Side-chain substitutions in a nanobody against a bacterial DUF1330 protein

A phenylalanine on one of the target's helices is the landmark of this site, with several nanobody side chains gathered around its ring. The target is a bacterial DUF1330 domain-containing protein. All structures here are computed, and calculation rather than measurement decides whether a substitution strengthens, weakens or maintains binding.

Target sequence: MEAYFIISYDIVDFETFQNYPPAVLGILQQYGGELLVSDTDAVVIEGERKMMHAIIKFPSQEMAMECFNSEEYQAVRAFRVNSTKDNTVIMAKAFNPNA

Starting nanobody: QLQLVESGGGLVQAGGSLRLSCTASGRAVIMGWFRQGPGKEREFVARIRWSDGDTYYADSVKGRFTISRDNAKNTLYLQMNSLKSEDTAVYYCAALWRDPSTGGFLLSSWGKGTRVTVSS

Backbone model:
């Protein structure tokens, strides 16, 4: 069952943040991750505006959690955590109407 | 590399006003102002999303500072009103931009800063 990281945050330290995208993309790909959304111009229909909205698809929950818990991801996680505020990082399952 | 040049810093008395400008050499997706006071770490002041003008402010400056942009001049502004001594800092223009050569990663660019001194 595919899984998705659903992510939003505000960026408050532009210098530190710029290190995160180039460091993390290859790591995501190693665990089968596919970056579906990286949007700094998302339209607010309802709710509060964030500077970044992202969605990353993984083949399974297990692959997504292995990526998140990996030493290589944890080494670069600080670039995001220390440069952003009001993070939401949620893993959600693919919708299966026949389950 | 996106280049940013600030101007407009100077000496001003408490309660006064000052307007900073920053001209960018190219298109950014988000631009903002940061500041570093004496002996302090650099801190966020305000940012504006270039496409629609959406703004966000640090709590310490809400109601006193206004960030704005002029698309035609590719210029970012910070209007600072009701200045306080704690607003004394070097103010840096910063931008997040997507570099096509890296597949559209968000990168940052920074100006050299402009000094603002608020005297009592």
């Amino acid at each position: 069952m595919e899984a998705y990281f659903i992510i939003s945050y505000d960026i408050v330290d532009f210098e530190t943040f710029q290190n995160y995208p180039p460091a993390v993309l290859g790591i995501l790909q190693q665990y089968g991750g596919e970056l579906l959304v990286s949007d700094t111009d998302a339209v607010v229909i309802e709710g509060e505006r964030k500077m970044m909205h992202a969605i990353i698809k993984f083949p399974s929950q297990e692959m997504a959690m292995e990526c998140f818990n990996s030493e290589e991801y944890q080494a670069v996680r600080a670039f995001r955590v220390n440069s952003t505020k009001d993070n939401t990082v949620i893993m959600a399952k693919a919708f299966n109407p026949n389950a | 590399q996106l280049q940013l040049v600030e101007s407009g810093g100077g000496l001003v008395q408490a309660g006064g006003s000052l307007r900073l400008s920053c001209t960018a050499s190219g298109r950014a997706v988000i631009m903002g102002w940061f500041r570093q006071g004496p002996g302090k770490e650099r801190e966020f002041v305000a940012r504006i999303r270039w496409s629609d003008g959406d703004t966000y402010y640090a709590d310490s400056v809400k109601g006193r500072f206004t960030i704005s942009r002029d698309n035609a001049k590719n210029t970012l502004y910070l209007q600072m009103n009701s200045l306080k001594s704690e607003d004394t800092a070097v103010y840096y223009c910063a931008a997040l931009w997507r570099d096509p050569s890296t597949g559209g990663f968000l990168l940052s660019s920074w100006g050299k800063g402009t000094r603002v001194t608020v005297s009592s």

Residues are numbered sequentially along each chain, not by an antibody scheme. The landmark is target F14, initially touched by binder I30, F34, A94, L96 and S108. Each mutant is made from the running best, at first the starting nanobody, and compared with it.

1. What does S51T do in the binder's second binding loop, CDR2? Result: The predicted effect is about neutral. Serine hydrogen-bonds to target D41, and threonine keeps that bond while also resting against the aspartate. The extra methyl group seems to be tolerated without adding much, so the running best keeps S51.

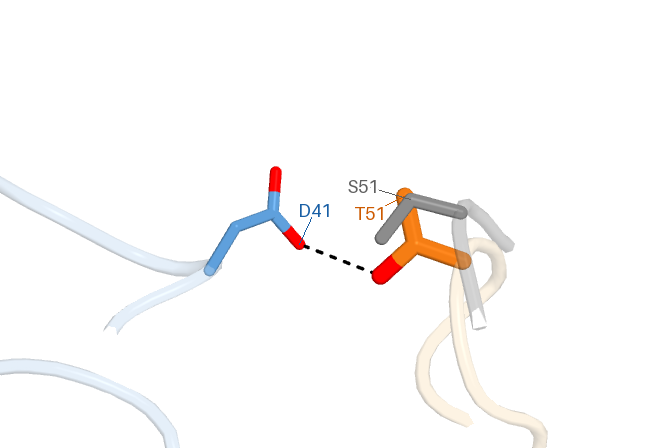
S51T is shown beside target D41, with the old side chain in gray, the new one in orange and the target in blue. Only one of the repeated predictions is pictured each time, with dashes for its possible hydrogen bonds; the text follows the consensus of the predictions, so the two can differ.

2. How does S108F, near the end of CDR3, fare? Result: The predicted effect is positive. Serine touches target F14 and hydrogen-bonds to Q18, whereas phenylalanine gives up the hydrogen bonding and lies against F14, E15 and Q18. Nearby contacts shift too, with binder V29 reaching target T40 and binder F34 reaching target E15. Covering more of the helix probably outweighs the lost polar bonds. S108F is carried forward.

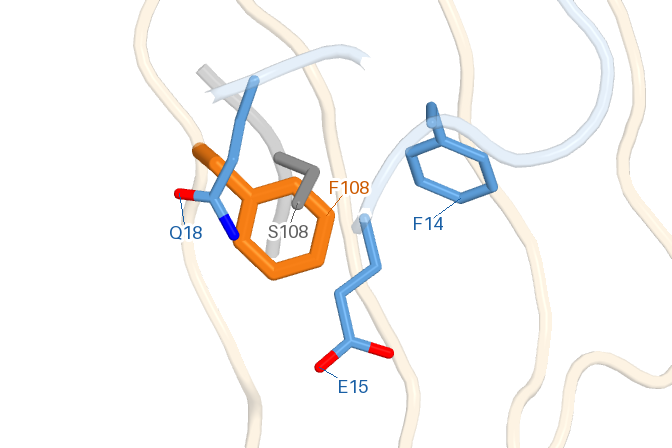
S108F is shown with target F14, E15 and Q18.

3. What follows from R47I, at the start of CDR2? Result: This mutant has a negative predicted effect. In the running best, arginine hydrogen-bonds to the backbone of target I11 and leans on F14 and M51. Isoleucine preserves those nonpolar contacts, but its side chain cannot donate a hydrogen bond, a likely reason for the decline. A salt bridge gained between binder D54 and target R49 does not compensate, and R47 stays.

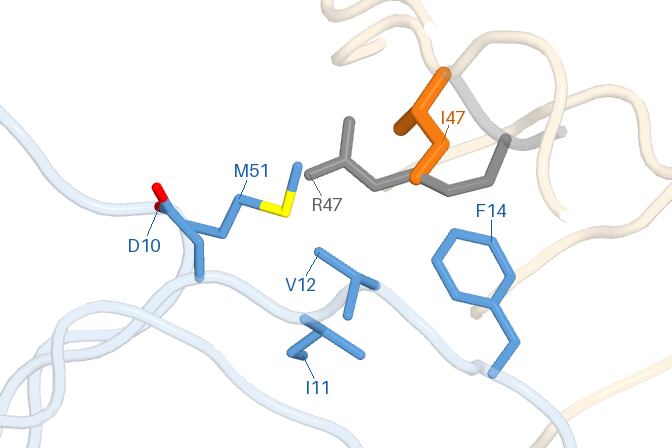
R47I appears among target D10, I11, V12, F14 and M51.

4. What happens with D52Y in CDR2? Result: Here the predicted effect is positive. The aspartate has no lasting contact with the target in the running best, while tyrosine settles against target R49. An aromatic ring offers a broad surface to an arginine side chain, which may explain the gain. D52Y joins S108F in the running best.

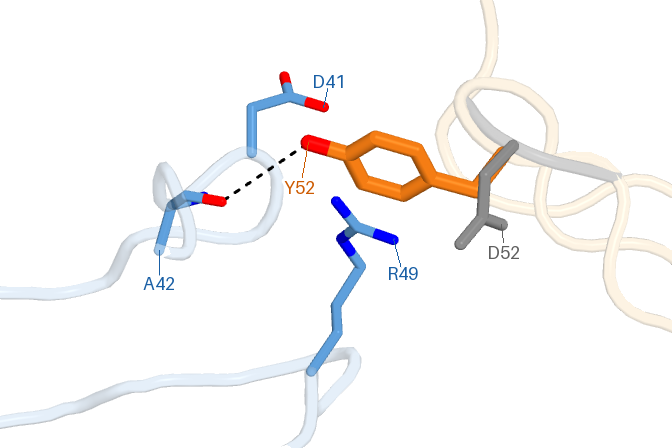
D52Y is drawn with target D41, A42 and R49.

5. How does the design respond to L96E in CDR3? Result: The predicted effect is strongly negative. Leucine sits against the rings of target F14 and F17. The mutant cannot be placed reliably on the target, so its contacts are unknown, but burying a charge in this nonpolar spot would probably be costly. L96 is retained.

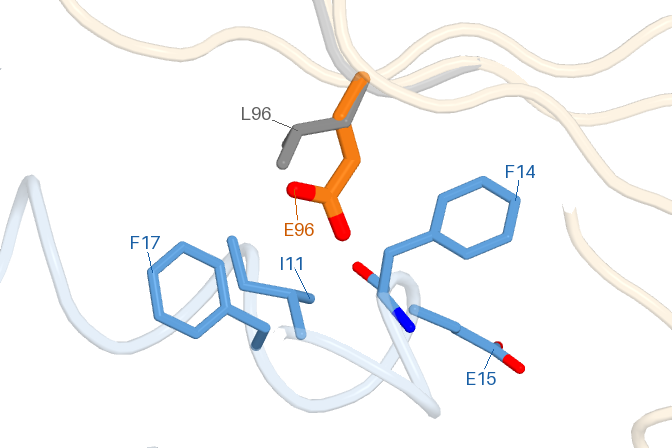
The L96E mutant is laid onto the earlier design's pose, beside target I11, F14, E15 and F17.

6. What does L106F, further along CDR3, bring? Result: A positive effect is predicted. Leucine only grazes target F17 and M52, while phenylalanine makes fuller contact with both and extends to P21 and T40. The larger ring appears to fill space that leucine leaves open. Elsewhere, binder R49 and Y52 gain hydrogen bonds to the target backbone, and binder R98 loses its bond to target T40. The running best now carries D52Y, L106F and S108F.

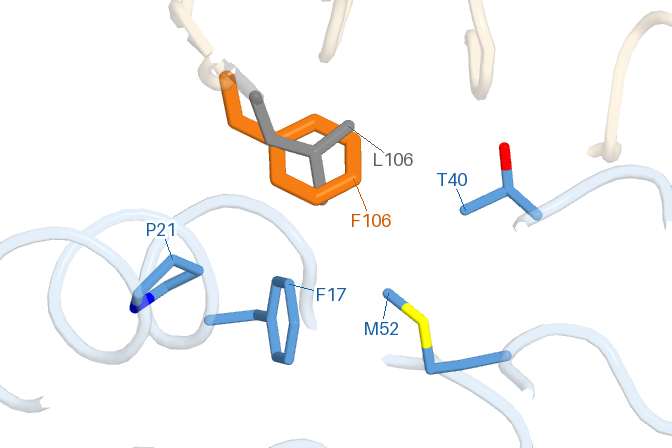
L106F is shown with target F17, P21, T40 and M52.

7. What is the effect of L96I in CDR3? Result: It is predicted to be strongly negative. Leucine now touches target F14, F17 and Q18, but isoleucine reaches only F14. The two side chains are equal in size and both nonpolar, so the position of the branch seems to matter. Together with L96E, this suggests a need for leucine's shape as well as its oily character. L96 remains.

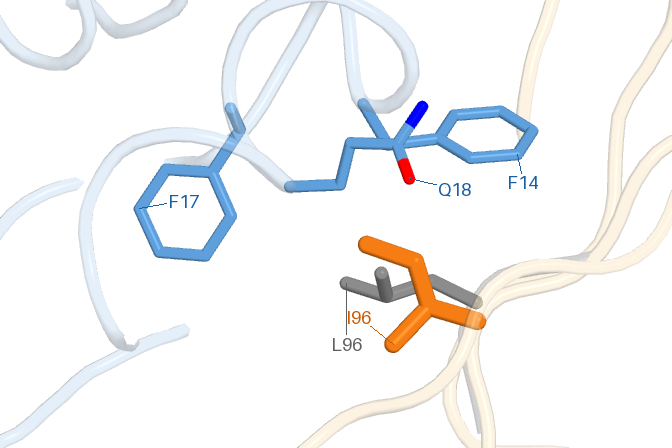
L96I appears beside target F14, F17 and Q18.

8. What happens when F108S restores the starting residue in CDR3? Result: The reversal has a large negative predicted effect. Serine recovers its hydrogen bonding to target Q18 and still touches F14, but the ring's contact with E15 and Q18 is gone. Binder R47 also trades its bond to the target I11 backbone for a salt bridge with D10. As in mutant 2, this helix seems better served by an aromatic cover, and F108 is kept.

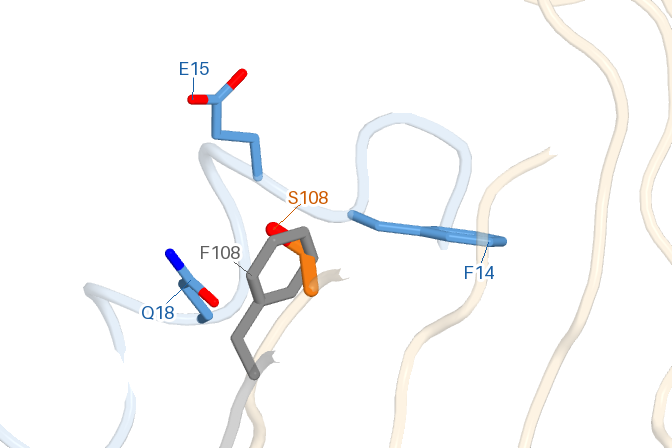
F108S is drawn with target F14, E15 and Q18.

9. How does A94G, at the base of CDR3, turn out? Result: The predicted effect is negative. Alanine's methyl group rests on target F14, which glycine hardly reaches, and the salt bridge from binder R42 to target E15 also disappears. Glycine may leave a small gap or loosen the base of the loop. The running best keeps A94.

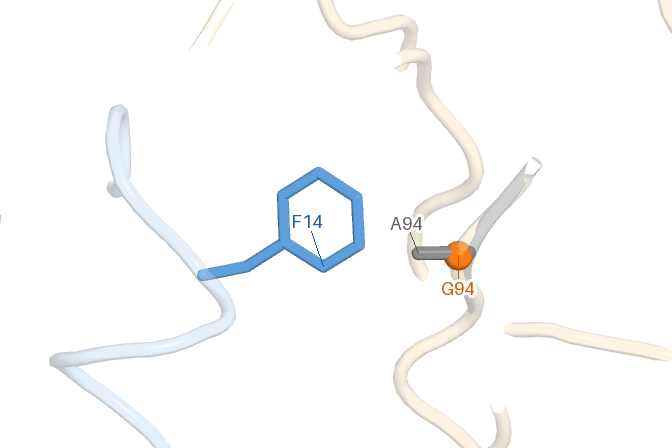
A94G is shown next to target F14.

10. What does Y56N do on the strand leading out of CDR2? Result: A strongly negative effect is predicted. Tyrosine lies against target V12 and K85, while the shorter, polar asparagine finds no stable partner. Binder F34 and R42 also lose their hold on target E15, and binder F44 parts from target V12. The ring may therefore help to seat the neighbouring framework. Y56 stays.

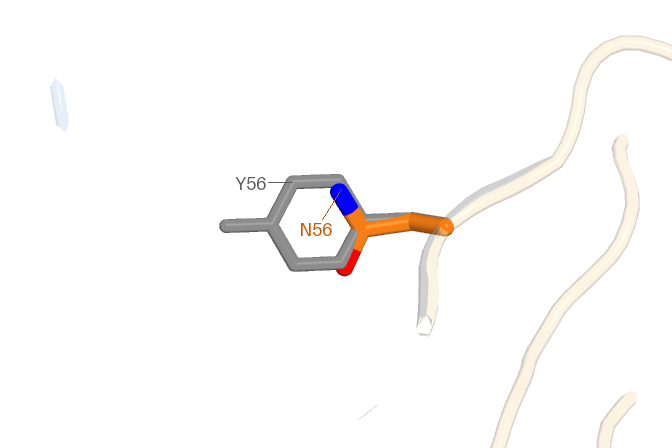
Y56N is shown with the old binder laid onto the new pose and no target residue near enough to draw.

11. How does Y56I fare at the same position? Result: Its predicted effect is strongly negative. Isoleucine maintains contact with target V12 but misses K85. In addition, binder R47 leaves target M51, and binder R49 loses its bond to the target K50 backbone. A nonpolar contact with V12 alone appears insufficient, and the running best is unchanged.

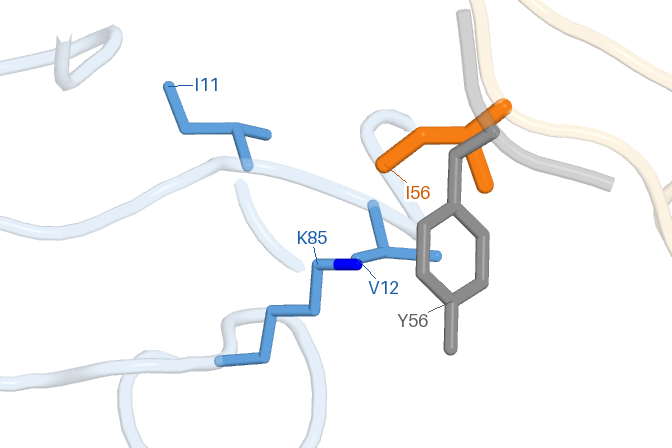
Y56I appears with target I11, V12 and K85.

12. What comes of Y56D? Result: For this mutant, the predicted effect is strongly negative. Aspartate could in principle pair with target K85, yet it holds on to neither that lysine nor V12. The framework contacts lost with asparagine vanish again, although binder F105 gains a contact with target P21. A short charged group seems a poor replacement for the ring's surface, so Y56 is retained.

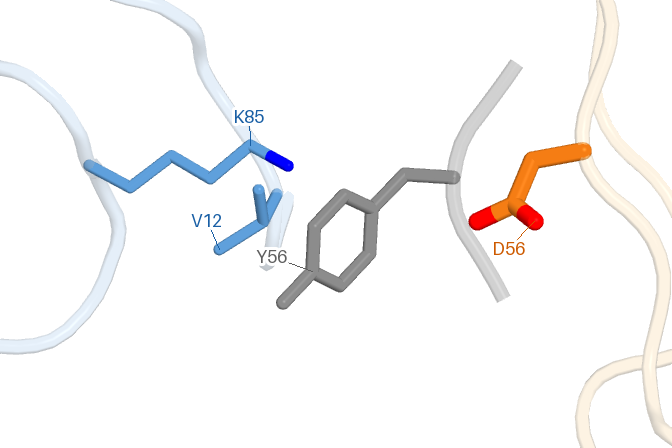
Y56D is drawn with target V12 and K85.

13. What does R98S change in CDR3? Result: The predicted effect is negative. Arginine hydrogen-bonds to both the backbone and the side chain of target S38. Serine makes no persistent contact, presumably because it is too short to span the distance, and binder L96 also slips away from target F17. R98 remains in the running best.

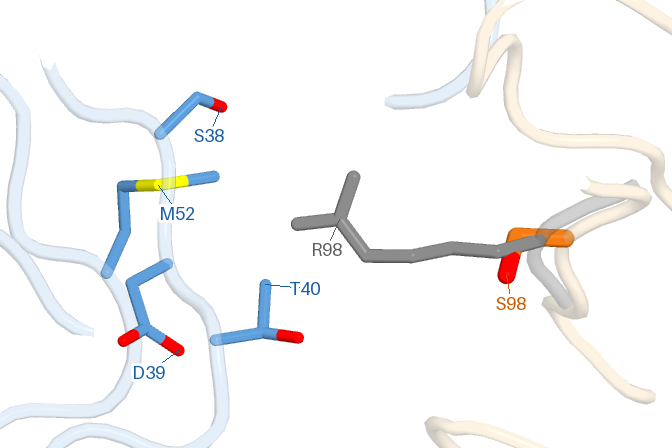
R98S is shown with target S38, D39, T40 and M52.

14. How does the design respond to Y56L, just after CDR2? Result: The substitution has a large negative predicted effect. Leucine touches target V12 but not K85, and no contacts are lost elsewhere. The framework changes seen with asparagine and aspartate thus cannot be the whole explanation. All four replacements lack both the aromatic ring and the K85 contact, which points to tyrosine's reach and flat shape. Y56 is kept.

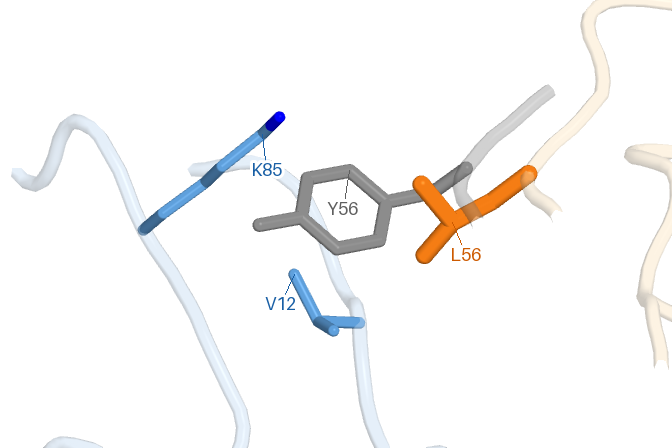
Y56L appears beside target V12 and K85.

15. What happens with R47M at the start of CDR2? Result: The predicted effect is strongly negative. Methionine still lies along target V12 and F14, but loses arginine's contact with M51 and its hydrogen bond to the I11 backbone. The salt bridge between binder R42 and target E15 goes too, while another forms between binder R27 and target D41. Isoleucine and methionine both lack the I11 bond, suggesting that arginine's polar tip matters. R47 stays.

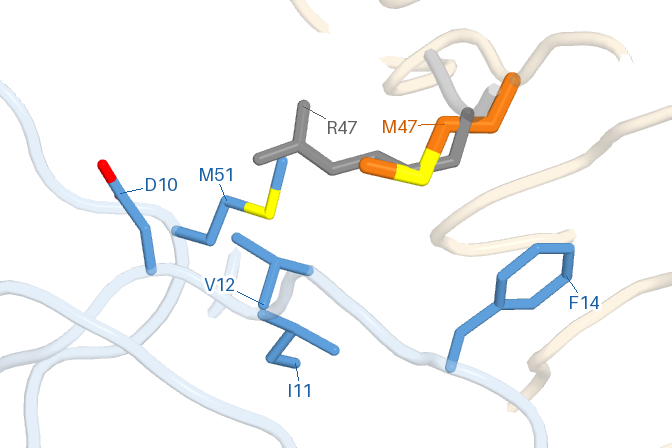
R47M is drawn among target D10, I11, V12, F14 and M51.

16. What does R49Y do in the binder's CDR2? Result: A negative effect is predicted. Binder R49 hydrogen-bonds to the backbone of target T40 and K50, and touches target M51 and R49 despite the latter's like charge. Tyrosine keeps only the T40 bond and the M51 contact, and binder Y52 loses its bond to the target D41 backbone. These losses apparently outweigh both the relief of charge repulsion and a new salt bridge from binder D54 to target R49. The arginine is retained.

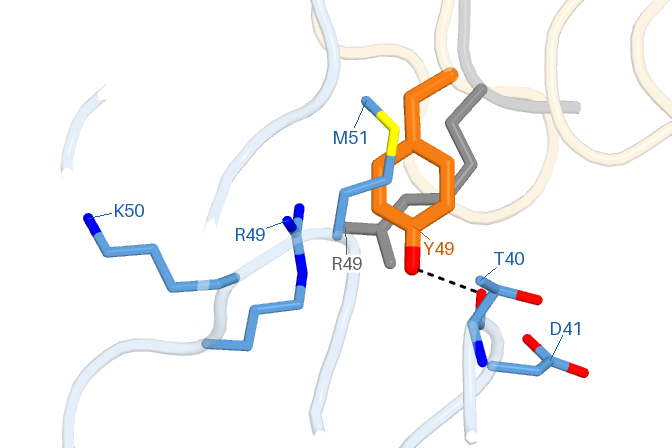
Binder R49Y is shown with target T40, D41, R49, K50 and M51.

The best design overall combines D52Y, L106F and S108F. Relative to the starting nanobody, the predicted effect is strongly positive, and the interface is modelled with confidence.

Final nanobody: QLQLVESGGGLVQAGGSLRLSCTASGRAVIMGWFRQGPGKEREFVARIRWSYGDTYYADSVKGRFTISRDNAKNTLYLQMNSLKSEDTAVYYCAALWRDPSTGGFFLFSWGKGTRVTVSS

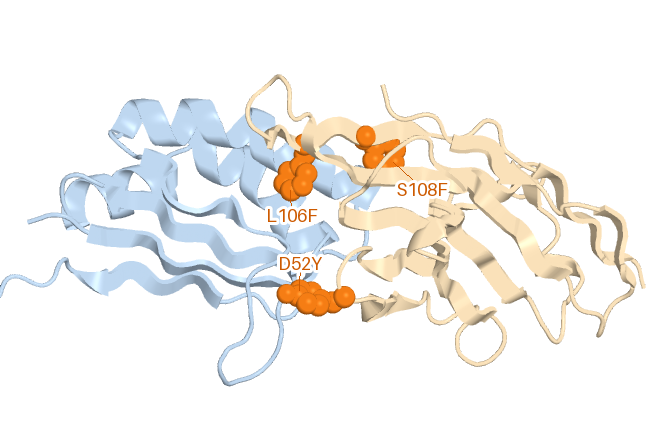
The whole final complex is shown with the target in pale blue, the binder in pale orange and the side chains that differ from the start as orange spheres.

Against this target, the predictions favor close nonpolar coverage of the helical surface around F14 and F17. On the binder, that means phenylalanine at 108 across target F14, E15 and Q18, phenylalanine at 106 among target F17, P21, T40 and M52, leucine at 96 and alanine at 94. They also favor tyrosines beside the target's long basic side chains, with binder Y52 against target R49 and binder Y56 spanning target V12 and K85.

Where the target offers its backbone, the predictions favor long hydrogen-bond donors: binder R47 for target I11, binder R49 for target T40 and K50, and binder R98 for target S38. Either serine or threonine serves at binder position 51. They argue against replacing those arginines with the nonpolar, aromatic or short residues tried here, putting glutamate or isoleucine at 96, trimming 94 to glycine or 108 to serine, and exchanging Y56 for a smaller polar or aliphatic side chain.